How does an antibody grip a surface where acidic, basic and oily side chains lie close together on strands and loops? Charged groups must give up water to meet a partner, and nonpolar groups need a matching shape. That is the problem posed by this site on the [ribosomal protein bS18]-alanine N-acetyltransferase from Erysipelotrichaceae.

The target sequence, which may be one domain of the protein: MIRQANEQDLKALARLEGRSFQNPWTIENIQQDLKVNPFSTILVDEEDGRIRAYLDLWITFEKAQIARIATDPEFRKQGLAKALIQKGIEMAQEQQAEEFSLDVRVSNQPAIALYESMGFIILHRSKNYYEGKEDGLLMAMGI

The starting antibody Fv, heavy and light variable domains: VH: EVQLQQSGAELVKPGASVKLSCTASGFTFTNHRSHWVKQRPEQGLEWIGRINFDRGYIKYDPKFQGKATITADTSSNSAYLQLSSLTSEDTAVYYCSRSYVLEGPYYWGQGTLVTVSA VL: DIQMTQSPSSLSASLGGKVTITCKASQDVGYSLAWYQHKPGKGPRLLIHYIDDLQPGIPSRFSGSGSGRDYSFSISNLEPEDIATYYCLQYFSPYTFGGGTKLEIK

Structure prediction before any mutation:
């Protein structure tokens, strides 16, 4: 079920980061967005006490962007990311956002295909955006 | 093909108001903005503001807050620019434009000349 | 409000030559940077958006580049039809045009 994260989720989010990324966000990075950043909302998918996916959404006036999204490798391809993004779009629309964007690795074809199916288009490709080694795609949609 | 048709030239007195119109034809996109842009004689382009047609959200350049009022009528596919308390500084060509929310101004009208003269 | 400093304000070049126009933003505008051509008696014409994405029907002799705060626009193999005033536009927040560059061809 999708809900907003709270401070009790911090360790679980850090573990999910470690399971999902070679360069995970630090617990301090996650805590910054969870407790301090007024533009951030963190959504989690939780089932049976386990956080299976999360979305860190930044909303600044007319613009909304995904700062981070992760699905536990064990639970991928079950529509968790799509559901989180759909909820994020609804929240952004409620705050009068008009634009919704994200960055994604060029190699992440499954994610790119998902985003295109949801109405995202590719706006720009940034050379060596990730770790100075892999290009990134800026994708966006009007909401 | 998309065409933006602007209302005709205006000659107005200082202190008066004027309302300019811009009607789109052939436009079928959703999630779009209408823009207004000012160009004084021998000057550059100045963005005045925009309105989101689908949501109704409006944003102005601070220079034009209180001077300009942008409205839209979705049933006629028209946008409007009202200029109030006219002075000689308002003598300019005014352009309308349309774009997706993800883009800058894309389709443009031919402009409407407003002349403020006593 | 984001300021856009465009230079030069005017330039003159020969047919077949190349010109470069620059814009500097007062802060990072990301990819929200466009270039317009404006001829007397007509509305502006979008040439490039997203820094370097050439619009359909615009010749490949037009190009854009840049990042962060520093952006460039170039026209190669200049033709008589290129006589115009050119503007950059940031459309990150809200929108700001550069001061324009009047291009003449000898």
């Amino acid at each position: 079920m999708i809900r907003q994260a709270n401070e009790q989720d911090l360790k679980a989010l850090a573990r999910l980061e470690g399971r999902s990324f070679q360069n995970p966000w630090t617990i301090e990075n996650i805590q910054q967005d969870l407790k301090v950043n007024p533009f951030s909302t963190i959504l989690v998918d939780e089932e049976d006490g386990r956080i299976r996916a999360y979305l860190d959404l930044w909303i600044t006036f007319e613009k909304a962007q995904i700062a981070r999204i992760a699905t536990d490798p064990e639970f991928r391809k079950q529509g968790l990311a799509k559901a989180l993004i759909q909820k994020g779009i609804e929240m952004a629309q409620e705050q009068q956002a008009e634009e919704f964007s994200l960055d994604v690795r060029v190699s992440n074809q499954p994610a790119i295909a998902l985003y295109e199916s949801m109405g995202f288009i590719i706006l720009h490709r940034s050379k060596n955006y990730y770790e100075g080694k892999e290009d990134g795609l800026l994708m966006a949609m009007g909401i | 093909e998309v065409q933006l048709q602007q209302s005709g030239a205006e000659l107005v007195k200082p202190g008066a108001s004027v309302k300019l119109s811009c009607t789109a034809s052939g436009f079928t996109f959703t999630n779009h903005r209408s823009h207004w842009v000012k160009q004084r004689p021998e000057q550059g382009l100045e963005w005045i503001g925009r309105i989101n047609f689908d949501r109704g959200y409006i944003k102005y350049d601070p220079k034009f807050q209180g001077k300009a009022t942008i409205t839209a009528d979705t049933s006629s596919n028209s946008a409007y620019l009202q200029l109030s308390s006219l002075t000689s500084e308002d003598t300019a060509v005014y352009y309308c434009s349309r774009s997706y929310v993800l883009e800058g101004p894309y389709y443009w009208g031919q402009g409407t000349l407003v002349t403020v003269s006593a | 409000d984001i300021q856009m400093t465009q230079s030069p304000s005017s330039l003159s070049a020969s047919l077949g030559g190349k010109v470069t126009i620059t814009c500097k933003a007062s802060q990072d505008v990301g990819y929200s940077l466009a270039w317009y051509q404006h001829k007397p008696g007509k509305g502006p014409r979008l040439l490039i958006h997203y820094i370097d994405d050439l619009q359909p029907g615009i010749p490949s002799r037009f190009s854009g580049s840049g990042s962060g705060r520093d952006y460039s626009f170039s026209i190669s193999n200049l033709e008589p039809e290129d006589i115009a005033t050119y503007y950059c536009l940031q459309y990150f927040s809200p929108y700001t045009f550069g001061g324009g560059t009047k291009l003449e061809i000898k």

All structures here are predicted, and every change in binding is calculated from them rather than measured. Numbering runs sequentially along each chain, without an antibody numbering scheme. Each variant is compared with the parent, the best design up to that point.

Q: Heavy Arg55, in CDR-H2, hydrogen-bonds to the backbone of target Gln93 and Ile143. What does heavy R55K do?

A: It is strongly disfavored by the calculation, and the parent stays. The variant has no reliable pose to inspect. Lysine keeps the charge but may be less able than arginine's broad guanidinium group to bridge two backbone sites in this setting.

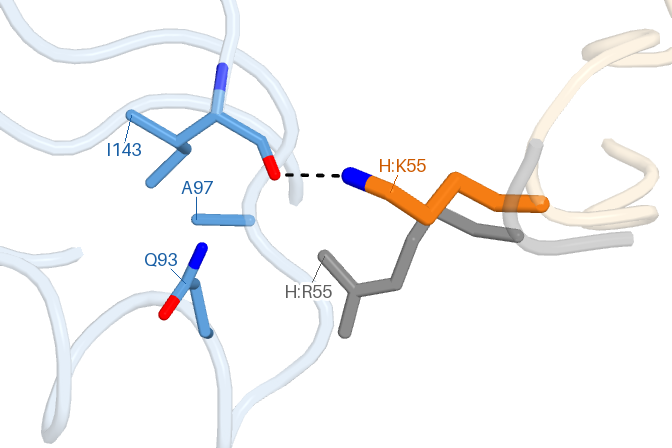
Heavy R55K near target Gln93, Ala97 and Ile143, with the old side chain gray, the new one orange and target residues blue. In every panel, a dashed line is a polar contact in that particular model; the discussion ignores those that don't recur across predictions.

Q: Light Tyr31, in CDR-L1, lies against target His124 and Leu138 and hydrogen-bonds to Ser126. How does heavy R55K/light Y31E fare?

A: Predicted affinity decreases, and neither edit is kept. The model again cannot place the antibody with confidence. Glutamate would put a charge where a ring covered a leucine, but its effect cannot be separated from that of the lysine.

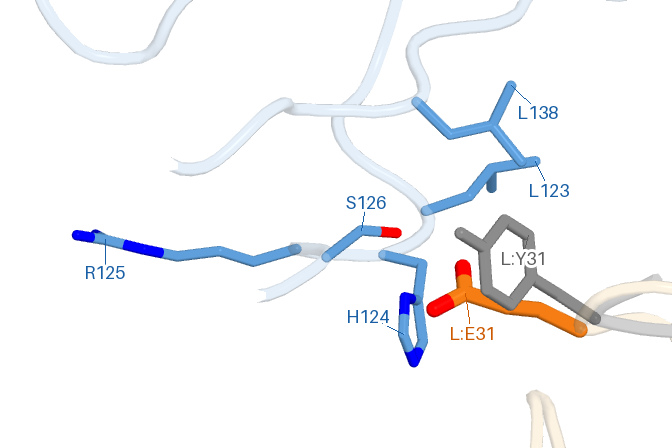
Light Y31E, laid onto the parent's pose, near target His124, Ser126 and Leu138.

Q: Light Asp53, in CDR-L2, has no steady contact with the target. What follows from light D53N?

A: The calculation favors it, and it becomes the parent. Asn53 hydrogen-bonds to the backbone of target Leu123, and neighboring light Asp52 gains a hydrogen bond to target His124. An amide can donate a hydrogen bond where a carboxylate cannot, which probably suits this exposed stretch of backbone.

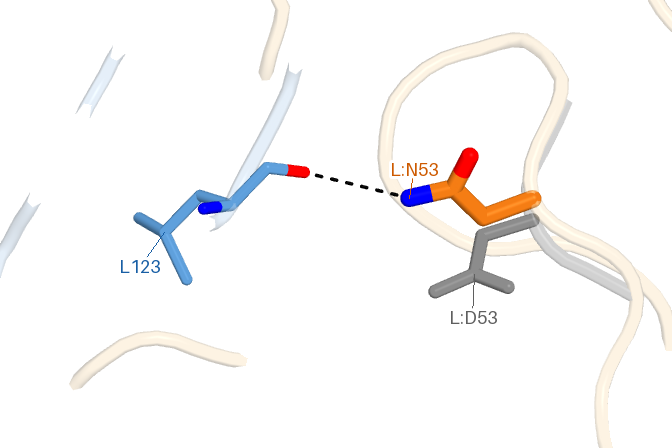
Light D53N beside target Leu123.

Q: Heavy Tyr57, in CDR-H2, rests on target Gln96 and Glu98. What happens with heavy Y57R?

A: Predicted affinity decreases, so tyrosine stays. Arg57 touches target Glu62 and Gln96 and bonds to the Gln96 backbone, but leaves Glu98. Heavy Tyr100, heavy Leu102 and light Phe92 also lose contacts. A flat ring may seat this loop better than a flexible cation, even among acidic neighbors.

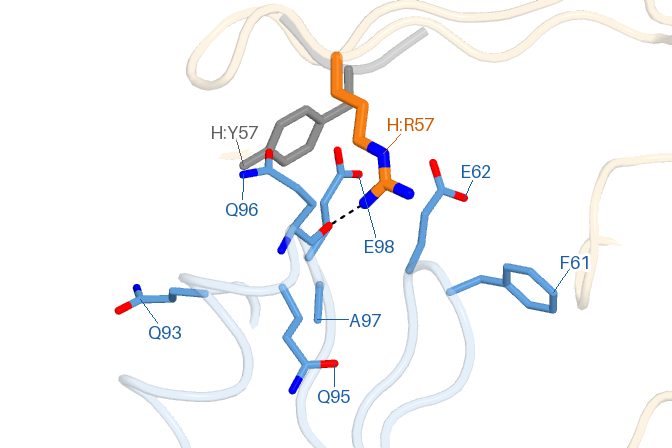
Heavy Y57R near target Glu62, Gln96 and Glu98.

Q: Heavy Arg33, in CDR-H1, forms salt bridges with target Glu98 and Glu99. What is the effect of heavy R33Y?

A: The variant is disfavored by the calculation and set aside. Tyr33 touches and hydrogen-bonds to Glu98, but both salt bridges go, as does the hold of heavy Tyr100 on target Gly142. A neutral hydroxyl is probably a poor substitute for a positive charge shared by two carboxylates.

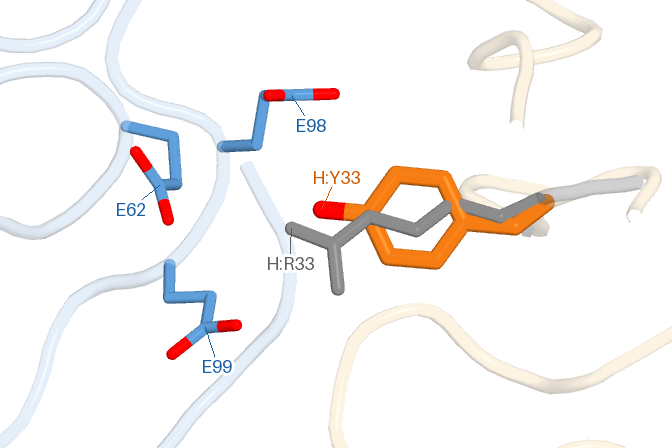
Heavy R33Y with target Glu62, Glu98 and Glu99.

Q: Heavy Leu102, in CDR-H3, nestles against target Glu99, Ile121, Leu123, Ala140 and Met141. How does heavy L102F compare?

A: Predicted affinity is about the same, and leucine is retained. Phe102 reaches the same residues, while heavy Tyr100 loses target Gly142. This mostly nonpolar patch seems to accept a larger hydrophobic group without rewarding it.

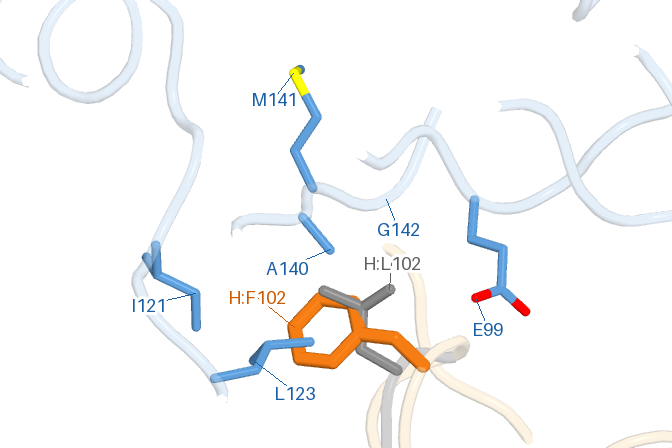
Heavy L102F against target Glu99, Ile121, Leu123, Ala140 and Met141.

Q: With heavy Leu102 on that same patch, what does heavy L102N do?

A: Predicted affinity decreases sharply, and the parent stands. Asn102 gives up the packing and makes only a hydrogen bond from its backbone to target Glu99. Heavy Tyr100 picks up target Ile121 and Leu123, and heavy Arg50 gains a salt bridge to target Glu98, but heavy Asn52 and Tyr57 lose contacts. Asparagine is close to leucine in size, so polarity is the likely trouble.

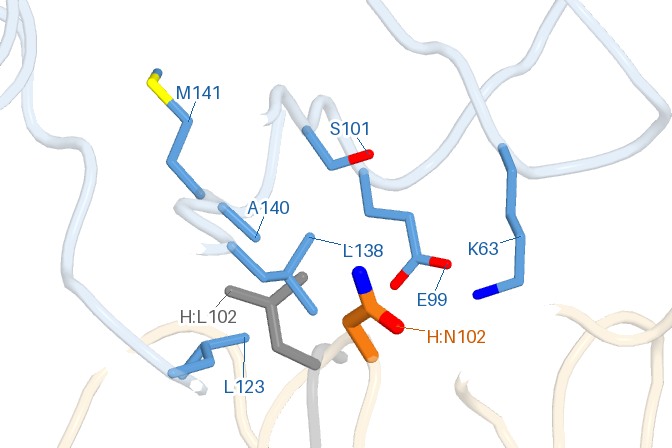
Heavy L102N near target Glu99, Leu123, Ala140 and Met141.

Q: Heavy Asn52, in CDR-H2, touches target Glu98 and hydrogen-bonds to it. What about heavy N52I?

A: The calculation strongly disfavors it, so asparagine remains. No dependable pose emerges, leaving the reason uncertain. Isoleucine's side chain cannot donate a hydrogen bond, and its branched bulk may crowd the carboxylate.

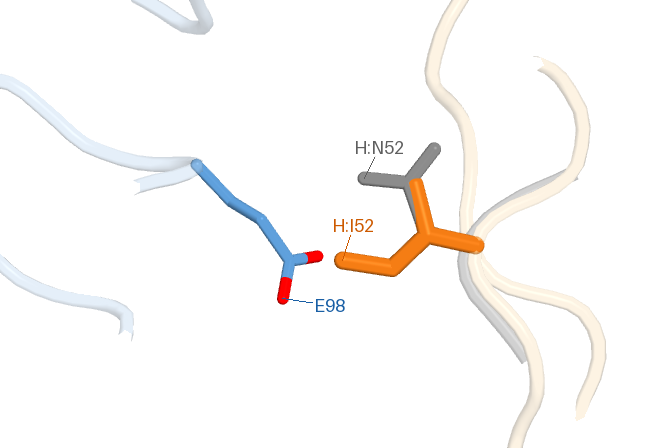
Heavy N52I, laid onto the parent's pose, beside target Glu98.

Q: In the current parent, heavy Arg55 bonds to the backbone of target Ile143, while light Ser32, in CDR-L1, has no steady contact. What comes of heavy R55K/light S32Y?

A: Predicted affinity increases, and both edits enter the parent. Lys55 keeps the Ile143 bond, and Tyr32 lies against target Lys63. Heavy Arg33 and Arg50 add salt bridges to target Glu62 and Glu98 respectively, and heavy Trp47 meets target Phe61, while heavy Asn31 and Tyr100 lose contacts with target Gly142.

The ring may help by covering the hydrocarbon stem of Lys63, though this variant cannot divide the credit. Heavy R55K was costly alone in the starting design, so its effect may depend on the surrounding sequence.

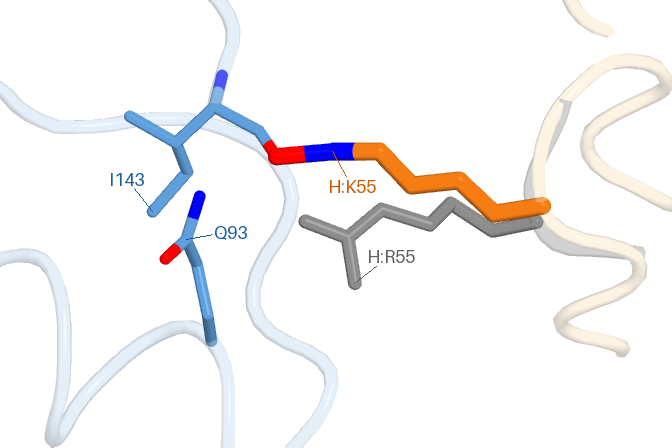
Heavy R55K near target Gln93 and Ile143.

Q: Heavy Arg50, in CDR-H2, now pairs with target Glu62 and Glu98. How does heavy R50K fare?

A: It is favored by the calculation and carried forward. Lys50 keeps both salt bridges and also packs against Glu62. Heavy Lys59 gains contact with Glu62, and heavy Leu102 with target Leu123. The slimmer cation may let the surfaces settle closer without sacrificing charge pairing.

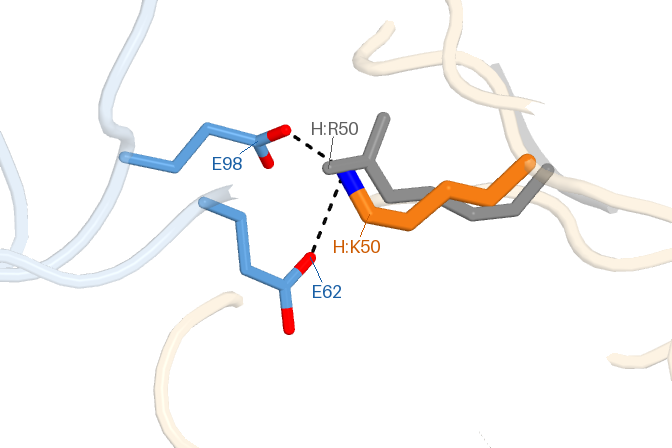
Heavy R50K with target Glu62 and Glu98.

Q: Light Tyr31 now touches target Asp103, His124 and Leu138 and hydrogen-bonds to Asp103, while light Asn53 bonds to the backbone of target Leu123. What does light Y31T/N53R do?

A: Predicted affinity decreases, and both edits are dropped. Arg53 preserves the backbone bond, and Thr31 keeps His124 and Leu138 but loses Asp103. Heavy Val101 gains target Glu99, while the packing just gained by heavy Lys59 and Leu102 disappears. Threonine's short reach is a plausible cause, but arginine could share the blame.

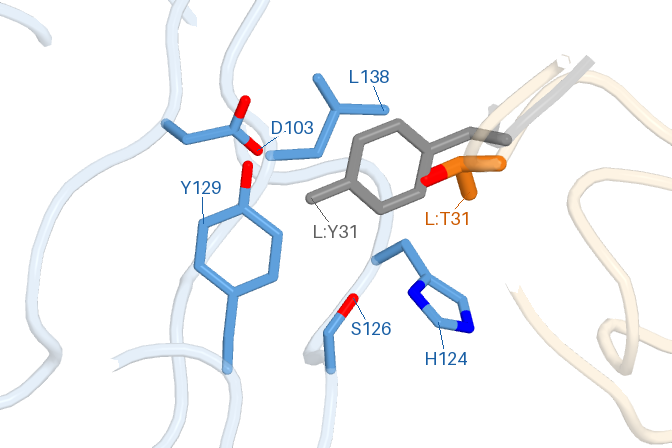
Light Y31T near target Asp103, His124 and Leu138.

Q: Light Pro94, in CDR-L3, sits against target Phe61. What is the result of light P94L?

A: The calculation disfavors the edit, and proline stays. Leu94 still touches Phe61, but heavy Trp47 loses that ring, and heavy Lys59 loses its bond to the Phe61 backbone and its packing on target Glu62. Compact, rigid proline may shape a recess that both chains help to line.

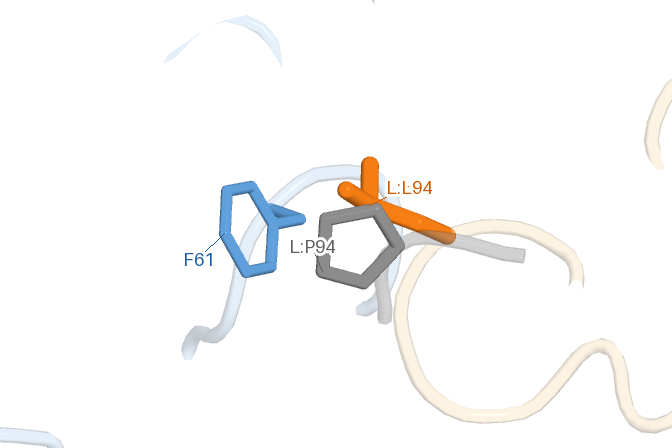
Light P94L beside target Phe61.

Q: Heavy Tyr57 rests on target Gln96 and Glu98 and now also bonds to the Gln93 backbone. How does heavy Y57H compare?

A: The calculation finds little difference, and the parent is unchanged. His57 keeps the packing and hydrogen-bonds to Glu98 instead of Gln93. Light Tyr95 gains target Phe61, while heavy Lys59 loses its packing on target Glu62. Taken with the arginine variant, this suggests that a flat ring matters more than a particular hydrogen bond.

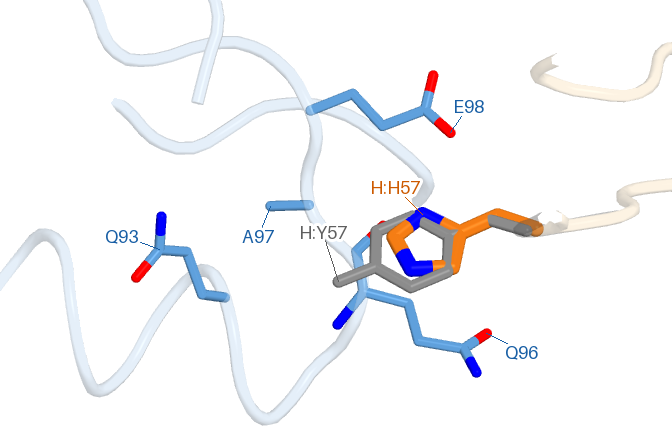
Heavy Y57H near target Gln93, Gln96 and Glu98.

Q: Light Phe92, in CDR-L3, touches target Thr60 and Lys63, and its backbone bonds to Lys63. What happens with light F92Y?

A: Predicted affinity holds roughly level, so phenylalanine is kept. Tyr92 stays against Lys63 and hydrogen-bonds to target Gln65, but lacks the Thr60 contact and the backbone bond. The gains and losses appear to cancel.

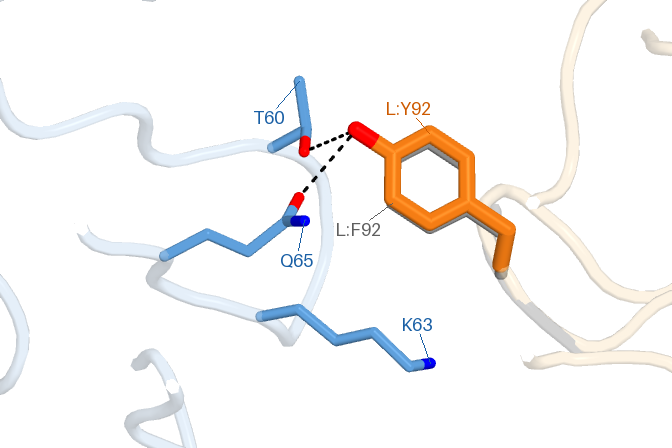
Light F92Y with target Thr60, Lys63 and Gln65.

Q: Light Tyr32 lies against target Lys63. What does light Y32S, a return to the starting residue, do?

A: Predicted affinity decreases, and tyrosine remains. Ser32 only grazes Lys63, light Phe92 loses its backbone bond to that lysine, and light Tyr31 loses its packing on target Asp103. New contacts with target Glu99, Ser126 and Phe61 do not compensate. This single edit shows that Tyr32 contributes in the present parent, probably by helping to hold Lys63 in place.

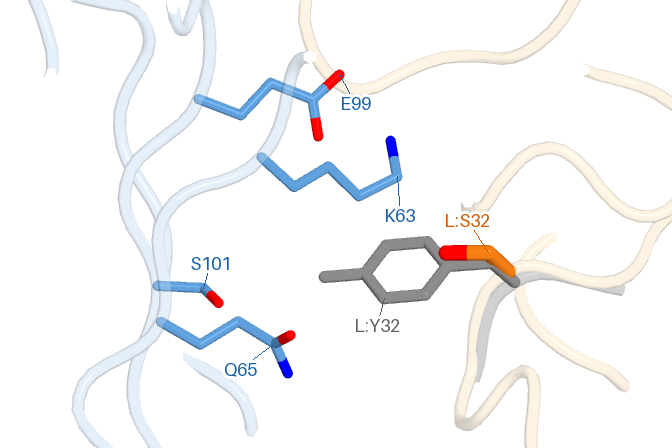
Light Y32S near target Lys63, Gln65, Glu99 and Ser101.

Q: Heavy Asn31, in CDR-H1, has no steady target contact in this parent. What follows from heavy N31K?

A: The calculation is essentially indifferent, and the edit is not adopted. Lys31 finds no lasting partner either. Added positive charge seems to do little without a carboxylate in reach.

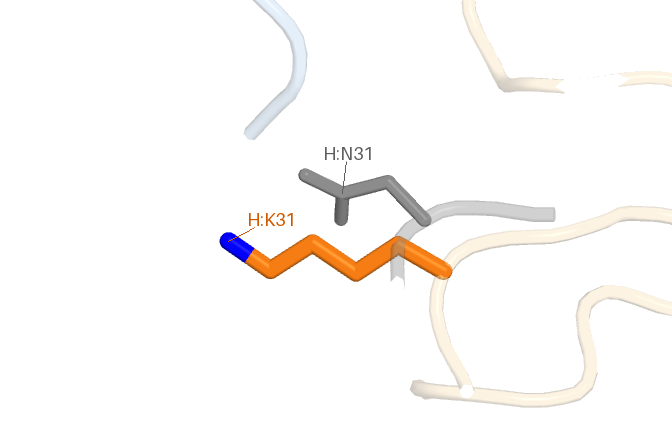
Heavy N31K, with no target residue close enough to be drawn.

Q: Heavy Leu102 covers target Glu99, Ile121, Leu123, Ala140 and Met141. What is the effect of heavy L102P?

A: It is disfavored by the calculation, and leucine stays. Pro102 keeps only Glu99 and Leu123. Proline is nonpolar, but it probably reaches too little of the patch that leucine and phenylalanine both span, and it may also constrain the loop.

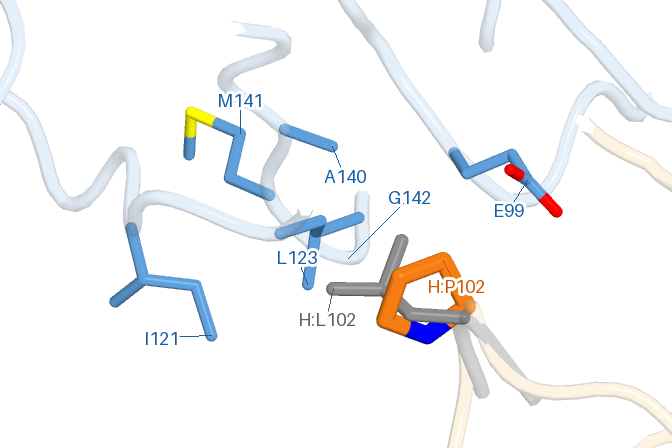
Heavy L102P near target Glu99, Ile121, Leu123, Ala140 and Met141.

The best design overall carries heavy R50K/R55K and light S32Y/D53N. Its predicted affinity is far above that of the starting design, and its interface is modelled with confidence.

Its sequence: VH: EVQLQQSGAELVKPGASVKLSCTASGFTFTNHRSHWVKQRPEQGLEWIGKINFDKGYIKYDPKFQGKATITADTSSNSAYLQLSSLTSEDTAVYYCSRSYVLEGPYYWGQGTLVTVSA VL: DIQMTQSPSSLSASLGGKVTITCKASQDVGYYLAWYQHKPGKGPRLLIHYIDNLQPGIPSRFSGSGSGRDYSFSISNLEPEDIATYYCLQYFSPYTFGGGTKLEIK

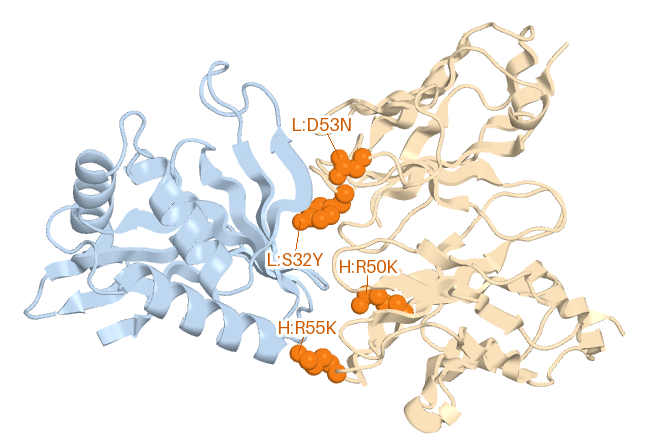
The whole final complex, with the target pale blue, the binder pale orange and side chains that differ from the start as orange spheres.

Q: What does this target want from a binder?

A: The predictions favor positive charge placed directly against target Glu62, Glu98 and Glu99, with arginine at heavy 33 and lysine at heavy 50. Beside Glu98, they favor a small hydrogen-bond donor at heavy 52 and a ring, tyrosine or histidine, at heavy 57. The patch around target Ile121, Leu123, Ala140 and Met141 calls for leucine or phenylalanine at heavy 102.

On the light chain, the calculation prefers aromatic rings at 32 and 92 against target Lys63, proline at 94 beside target Phe61, and asparagine over aspartate at 53, facing the target Leu123 backbone. Light Tyr31 looks worth keeping, although it was never changed alone.

The predictions argue against a polar or short side chain at heavy 102, a hydrophobic one at heavy 52, and loss of the charge at heavy 33. They also warn against treating arginine and lysine as interchangeable: the swap is favored at heavy 50, whereas at heavy 55 it is strongly disfavored alone in the starting design and is carried forward only alongside light Tyr32 and Asn53.